Mutations in a minibinder against a Chloroflexota response regulator

The target, a response regulator transcription factor from a Chloroflexota bacterium, or possibly one domain of it: MAPLKALVVDDSAPMREAMKEAMRSIRECLVVGEGGDGLEALELARQLRPDLVIMDINMPRMGGLEATRRLKVELPDTQVVLVSTSLEPEVREEALRCGGAACLEKGPELWQGLQAVVSQLAQLSPAS

The starting binder, 63 residues long: MTREELVEMLLEGLEEIKRKNPDYAEMADILQKVLREYQDDLNKFPPFKNFAIKFVTEVLARQ

In silico complex, binder last:
């Protein structure tokens, strides 16, 4: 089974590094690129055609919710997992309404959440 | 608290987590490595700083 190609998008360089390292331990995925805002996420997704984007919600210029809306129109086969510092029910509902496959909170359980979601998506994505 | 004192506190907390909390040990190890790399500039990256603080404080509170 080929790993899912993933992008990691977060406006904080050390946070991006931490997420990339965490994703490296997940056999079902391979990080193929990274970005610092929603515009970069769209550009990289067009170029790299990833299976998955891990996307922070709060970023300057273009945030993750708007980027997800645009991404689902342009690349509907790309799955987006949104991450947020605070995951209130309203934020979770909006993330799913924008087309996100899941929404995770940036907290102690982020690692287990990423592992679970990536494993689920890899089992459901035979085209990758 | 100075940036240097905060970094030391976080590194010590992450080391304790690695010893005592197996479910969080891999993320704690990752955070230590990234924290050491960015320690001089930690205050320039509030999202990472705040994530590290939240991780250490919440995981240690669960022991």
């Amino acid at each position: 089974m080929a790993p899912l190609k993933a992008l990691v998008v977060d406006d904080s360089a050390p946070m991006r590094e931490a997420m990339k390292e965490a994703m490296r331990s997940i056999r079902e995925c391979l990080v193929v690129g990274e970005g610092g805002d929603g515009l970069e996420a769209l550009e990289l997704a067009r170029q790299l055609r990833p299976d998955l984007v891990i996307m922070d919600i709060n970023m300057p210029r273009m945030g993750g919710l708007e980027a997800t809306r645009r991404l689902k129109v342009e690349l509907p086969d790309t799955q987006v997992v949104l991450v947020s510092t605070s995951l209130e029910p309203e934020v979770r509902e909006e993330a799913l309404r924008c087309g996100g496959a899941a929404c995770l909170e940036k907290g102690p359980e982020l690692w287990q959440g990423l592992q679970a979601v990536v494993s689920q998506l890899a089992q459901l994505s035979p085209a990758s | 608290m100075t940036r240097e004192e905060l970094v030391e506190m976080l590194l010590e907390g992450l080391e304790e987590i690695k010893r005592k909390n197996p479910d969080y040990a891999e993320m704690a190890d990752i955070l230590q490595k990234v924290l050491r790399e960015y320690q001089d500039d930690l205050n320039k990256f509030p999202p990472f700083k705040n994530f590290a603080i939240k991780f250490v404080t919440e995981v240690l509170a669960r022991q």

The site has two neighbouring parts. One runs from the target's Ser12 along a helix bearing Ala13, Pro14, Met15, Glu17, Ala18, Glu21, Ala22 and Ser25. The other runs from Glu105 on a strand, through the Lys106–Gly107–Pro108 loop, into a helix from Glu109 to Gln112. The binder covers both with its second and third helices and the loop between them. All structures and binding effects described here are computed by a prediction model, and none is measured in a laboratory.

1. I30W, in the binder's second helix, comes out far behind the starting design in the prediction. Ile30 lies against the target's Ala18, Glu21 and Ala22, whereas the tryptophan variant cannot be placed reliably. The indole is probably too bulky for a spot where two helices meet so closely.

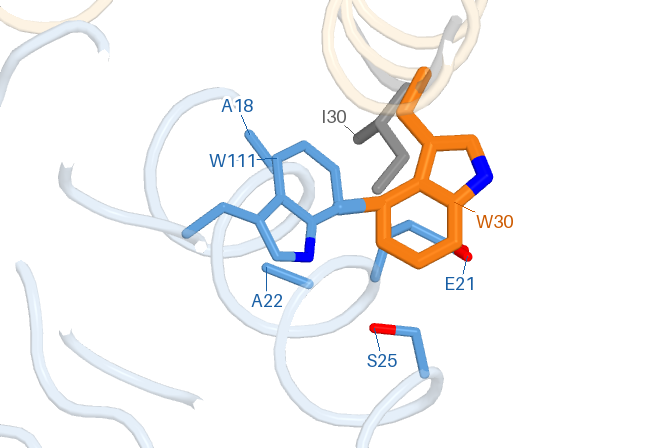
I30W near the target's Ala18, Glu21 and Ala22, with the old side chain gray, the new one orange and target residues blue. Throughout, dashed lines are the polar contacts of just the one model drawn; the text follows the consensus of the predictions, so the two can differ.

2. With Y24P, also in the second helix, predicted affinity is much lower. Tyr24 rests on the target's Pro108 and hydrogen-bonds to Glu109; with proline, the binding mode becomes uncertain. Proline offers neither the aromatic face nor the hydroxyl, and it may also distort the helix.

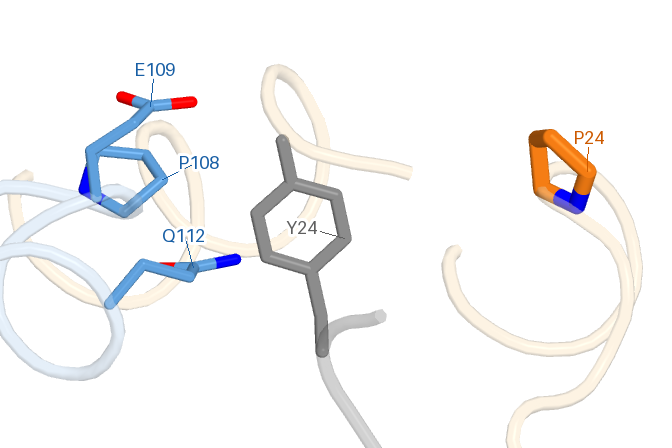
Y24P overlaid on the earlier pose, with the target's Pro108, Glu109 and Gln112.

3. F51V, in the third helix, is expected to hurt badly. Phe51 bridges both parts of the site, touching the target's Met15, Lys106, Gly107 and Leu110. The valine variant finds no dependable placement, plausibly because so short a side chain leaves this central space empty.

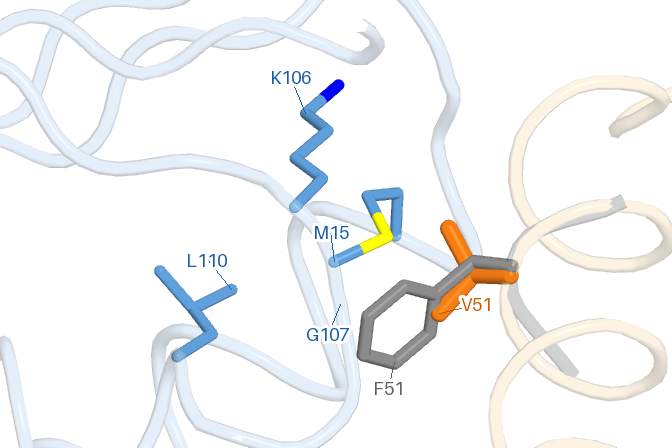
F51V overlaid on the earlier pose, with the target's Met15, Lys106, Gly107 and Leu110.

4. With F45Y, in the connecting loop, the modelled interface improves, and this design becomes the running best. Both rings lie against the target's Pro14. The hydroxyl may suit a partly exposed position, but it finds no new partner, so the contacts leave the gain unexplained.

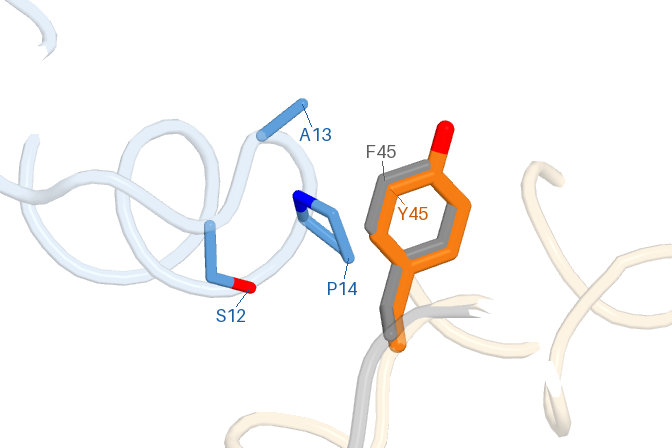
F45Y beside the target's Ser12, Ala13 and Pro14.

5. D41S, in the same loop, falls far behind the running best in the prediction. Asp41 has no lasting contact with the target, yet the serine variant's position on the target is uncertain. Perhaps the aspartate shapes the binder's own loop; the interface contacts offer no explanation.

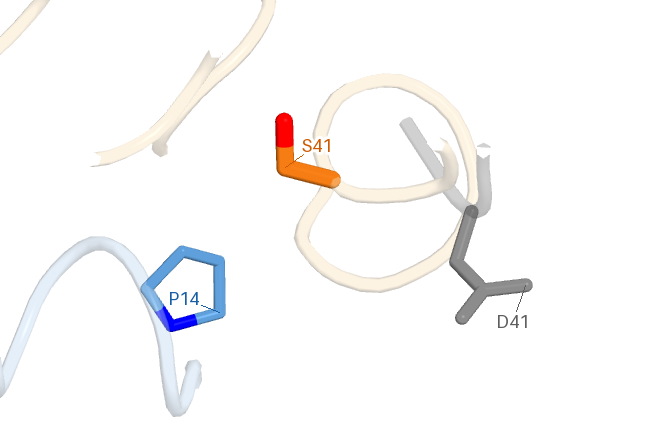
D41S overlaid on the earlier pose, with the target's Pro14.

6. Predicted affinity is lower with L31M, in the second helix. Leucine and methionine both only graze the target's Ala18, so the cause may lie within the binder, where branched leucine could support the helices better than flexible methionine.

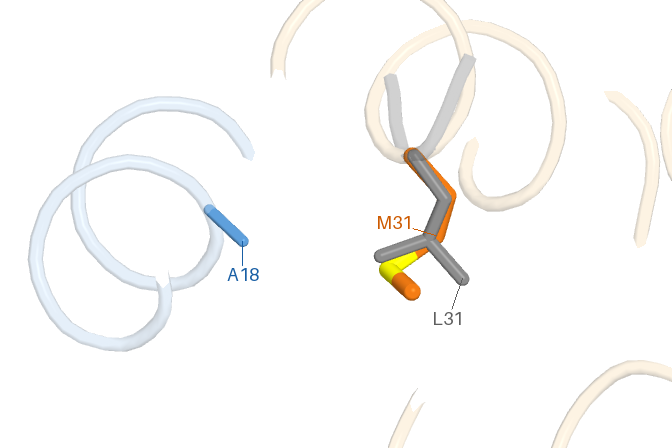
L31M near the target's Ala18.

7. F55Y, in the third helix, comes out ahead in the prediction and joins F45Y in the running best. The ring stays against the target's Pro108, while the binder's Glu26 regains a contact with the target's Trp111 seen in the starting design. The hydroxyl makes no evident bond to the target, so a subtle adjustment in fit may be responsible.

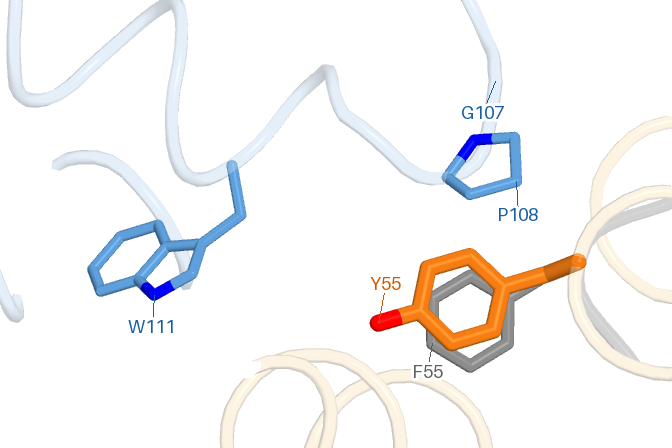
F55Y with the target's Gly107, Pro108 and Trp111.

8. The modelled interface deteriorates sharply with Y38M, in the second helix. Tyr38 covers the target's Ala13 and Pro14, but methionine reaches only Pro14. The binder's Glu37 also stops crowding the like-charged Glu17 of the target, yet any relief appears too small to offset losing the broad, flat ring.

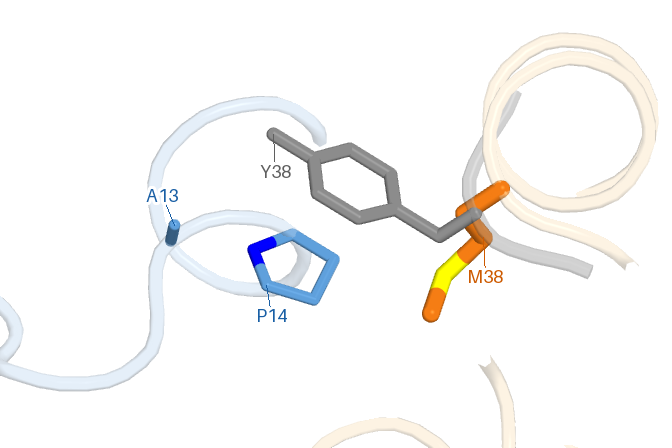
Y38M against the target's Ala13 and Pro14.

9. E58M, in the third helix, leaves predicted affinity about the same and is not carried forward. Either side chain touches the target's Pro108, suggesting that this contact needs no charge. The binder's Lys54 gains a hydrogen bond to the backbone of the target's Lys106, without a net benefit.

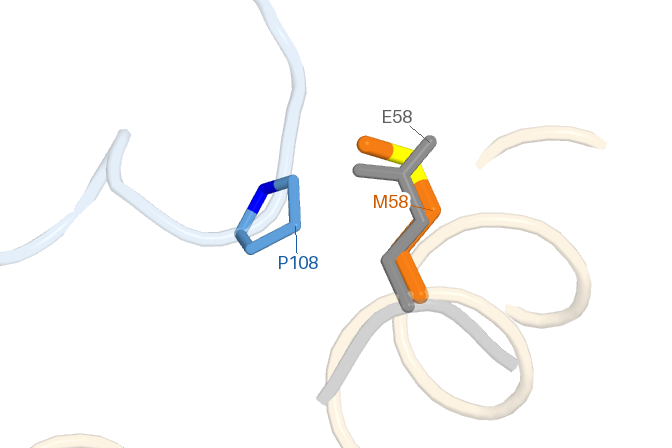
E58M beside the target's Pro108.

10. F48Q, in the third helix, puts the design far behind in the prediction. Phe48 sits against the target's Pro14 and Met15, and with glutamine the model settles on no trustworthy arrangement. A polar amide is probably a poor substitute for a ring on this nonpolar patch.

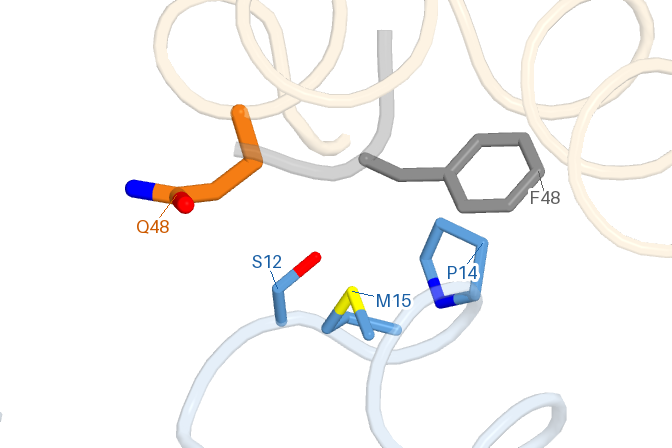
F48Q overlaid on the earlier pose, with the target's Ser12, Pro14 and Met15.

11. Y38N is expected to hurt considerably. Like methionine, asparagine keeps the binder's contact with the target's Pro14 and loses Ala13. That a nonpolar and a polar replacement fail similarly points to the ring's size and shape as what matters.

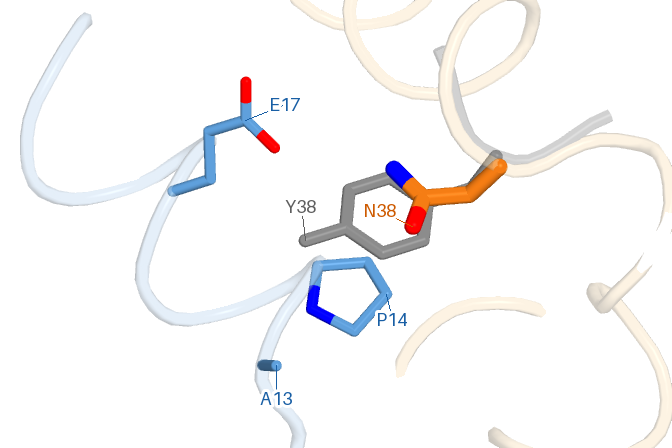
Y38N with the target's Ala13, Pro14 and Glu17.

12. With E37K, in the second helix, predicted affinity is higher, and the running best now carries F45Y, F55Y and E37K. Glu37 held a negative charge close to the target's Glu17; lysine lies along that glutamate and forms a salt bridge with it. The binder's Tyr38 also gains a hydrogen bond to Glu17. Turning repulsion into attraction is the likely reason for the gain.

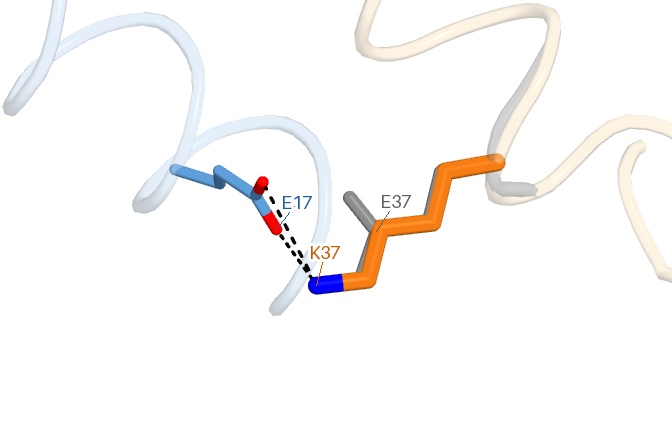
E37K next to the target's Glu17.

13. F48H makes the modelled interface deteriorate severely. The binder loses the phenyl ring that covered the target's Pro14 and Met15 and, as with glutamine, cannot be positioned with confidence. Histidine is aromatic but smaller and more polar, so this spot seems to need hydrophobic bulk.

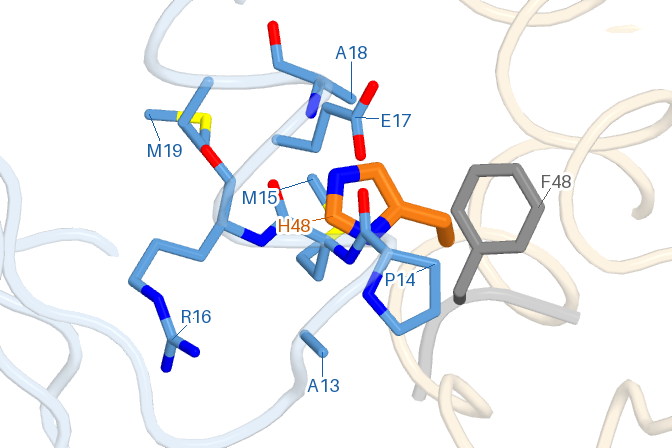
F48H overlaid on the earlier pose, with target residues Ala13 through Met19.

14. K54R, in the third helix, comes out about level in the prediction, so lysine stays. Arginine preserves the salt bridge to the target's Glu105 but gives up lysine's contacts with Gly107 and Pro108. The positive charge may matter more than the shape carrying it.

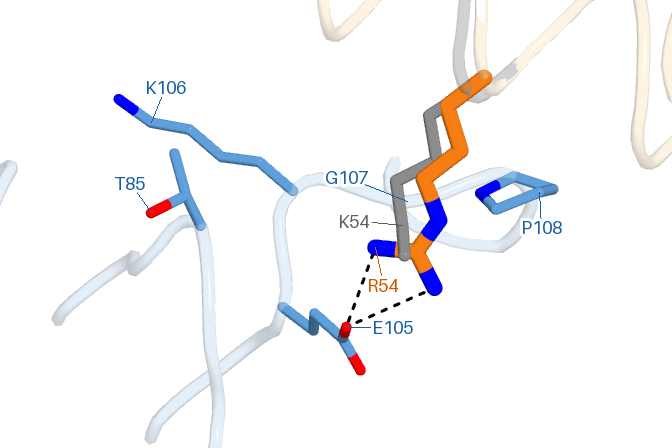
K54R with the target's Glu105, Gly107 and Pro108.

15. Y38F is expected to make little difference and is not kept. Phenylalanine still covers the target's Ala13 and Pro14, and touches Glu17 in place of hydrogen-bonding to it, while the binder's Lys37 no longer lies snugly along Glu17. The hydroxyl thus appears dispensable as long as the ring remains.

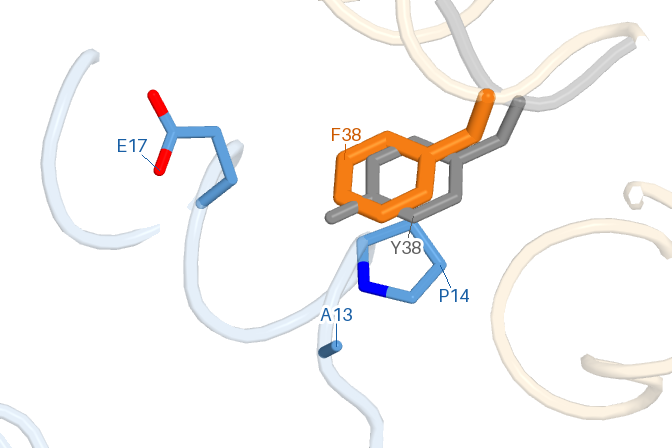
Y38F against the target's Ala13, Pro14 and Glu17.

16. Y45R lowers predicted affinity. Arginine still reaches the target's Pro14, and the binder's Glu26 trades a packing contact with the target's Ser25 for a hydrogen bond. A flexible, charged chain may cover proline less well than tyrosine does, though the contacts do not settle the cause.

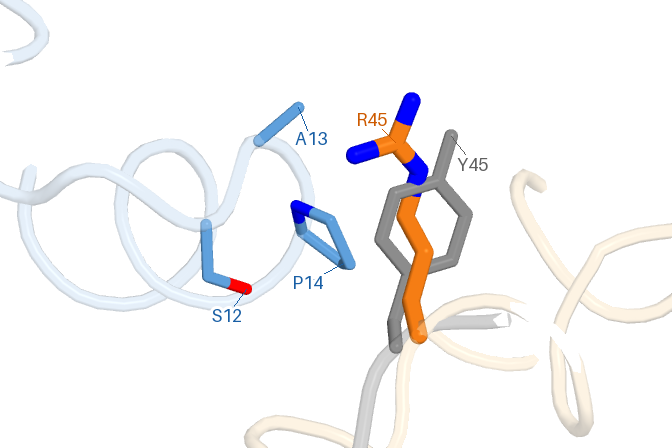
Y45R beside the target's Ser12, Ala13 and Pro14.

17. Y38V comes out far behind in the prediction. Valine touches the target's Pro14 but loses Ala13 and the hydrogen bond to Glu17; the binder's Glu26 and Lys37 also lose their packing against the target's Ser25 and Glu17, respectively. Since phenylalanine manages without that hydrogen bond, the missing ring is the likelier cause.

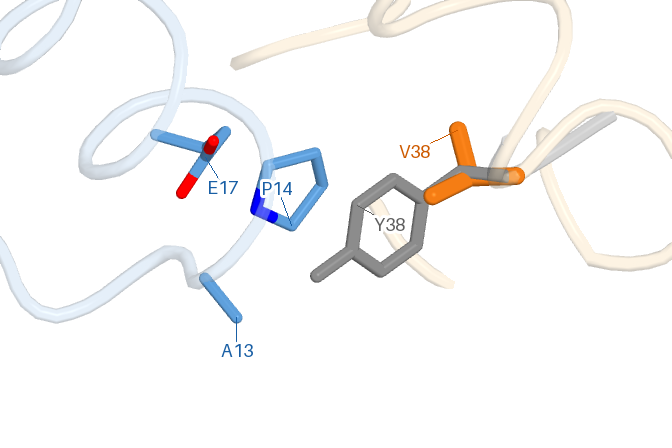
Y38V with the target's Ala13, Pro14 and Glu17.

The overall best is design 12, which combines E37K, F45Y and F55Y. It comes out far ahead of the start in the prediction, and its interface is modelled with confidence.

Its sequence: MTREELVEMLLEGLEEIKRKNPDYAEMADILQKVLRKYQDDLNKYPPFKNFAIKYVTEVLARQ

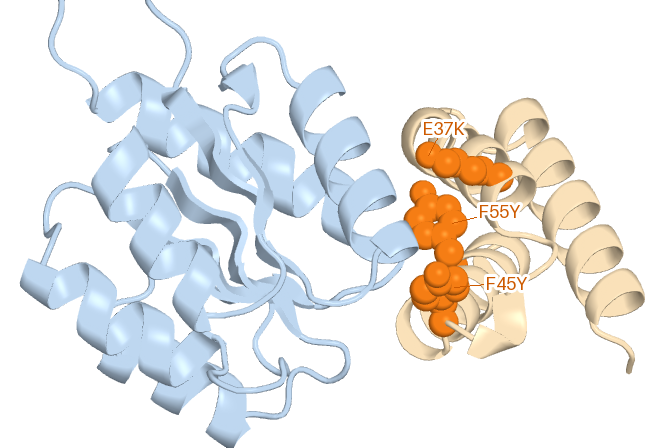
The whole final complex, with the target pale blue, the binder pale orange and the side chains that differ from the start as orange spheres.

Against this target, the predictions favor aromatic rings over the exposed Pro14 and Pro108 and the nonpolar surface between them. Binder position 38 needs a ring spanning the target's Ala13 and Pro14, with tyrosine or phenylalanine serving equally. Phe48 and Phe51 appear to anchor the centre around the target's Met15. Tyrosine is preferred at binder positions 45 and 55 and is worth keeping at 24, while compact isoleucine suits position 30, opposite the target's Ala18 and Ala22.

Around these, the predictions favor positive charges facing the target's glutamates: lysine at binder position 37 for Glu17, and lysine or arginine at 54 for Glu105. The binder's Arg62 likewise pairs with the target's Glu109, though it is untested. Position 58 accepts glutamate or methionine.

The changes expected to hurt are removing the ring at binder position 38 or 51, polar replacements at 48, tryptophan at 30, proline at 24, arginine at 45 and a return to glutamate at 37. The binder's Leu31 and Asp41 are also best left in place, although they have little or no contact with the target.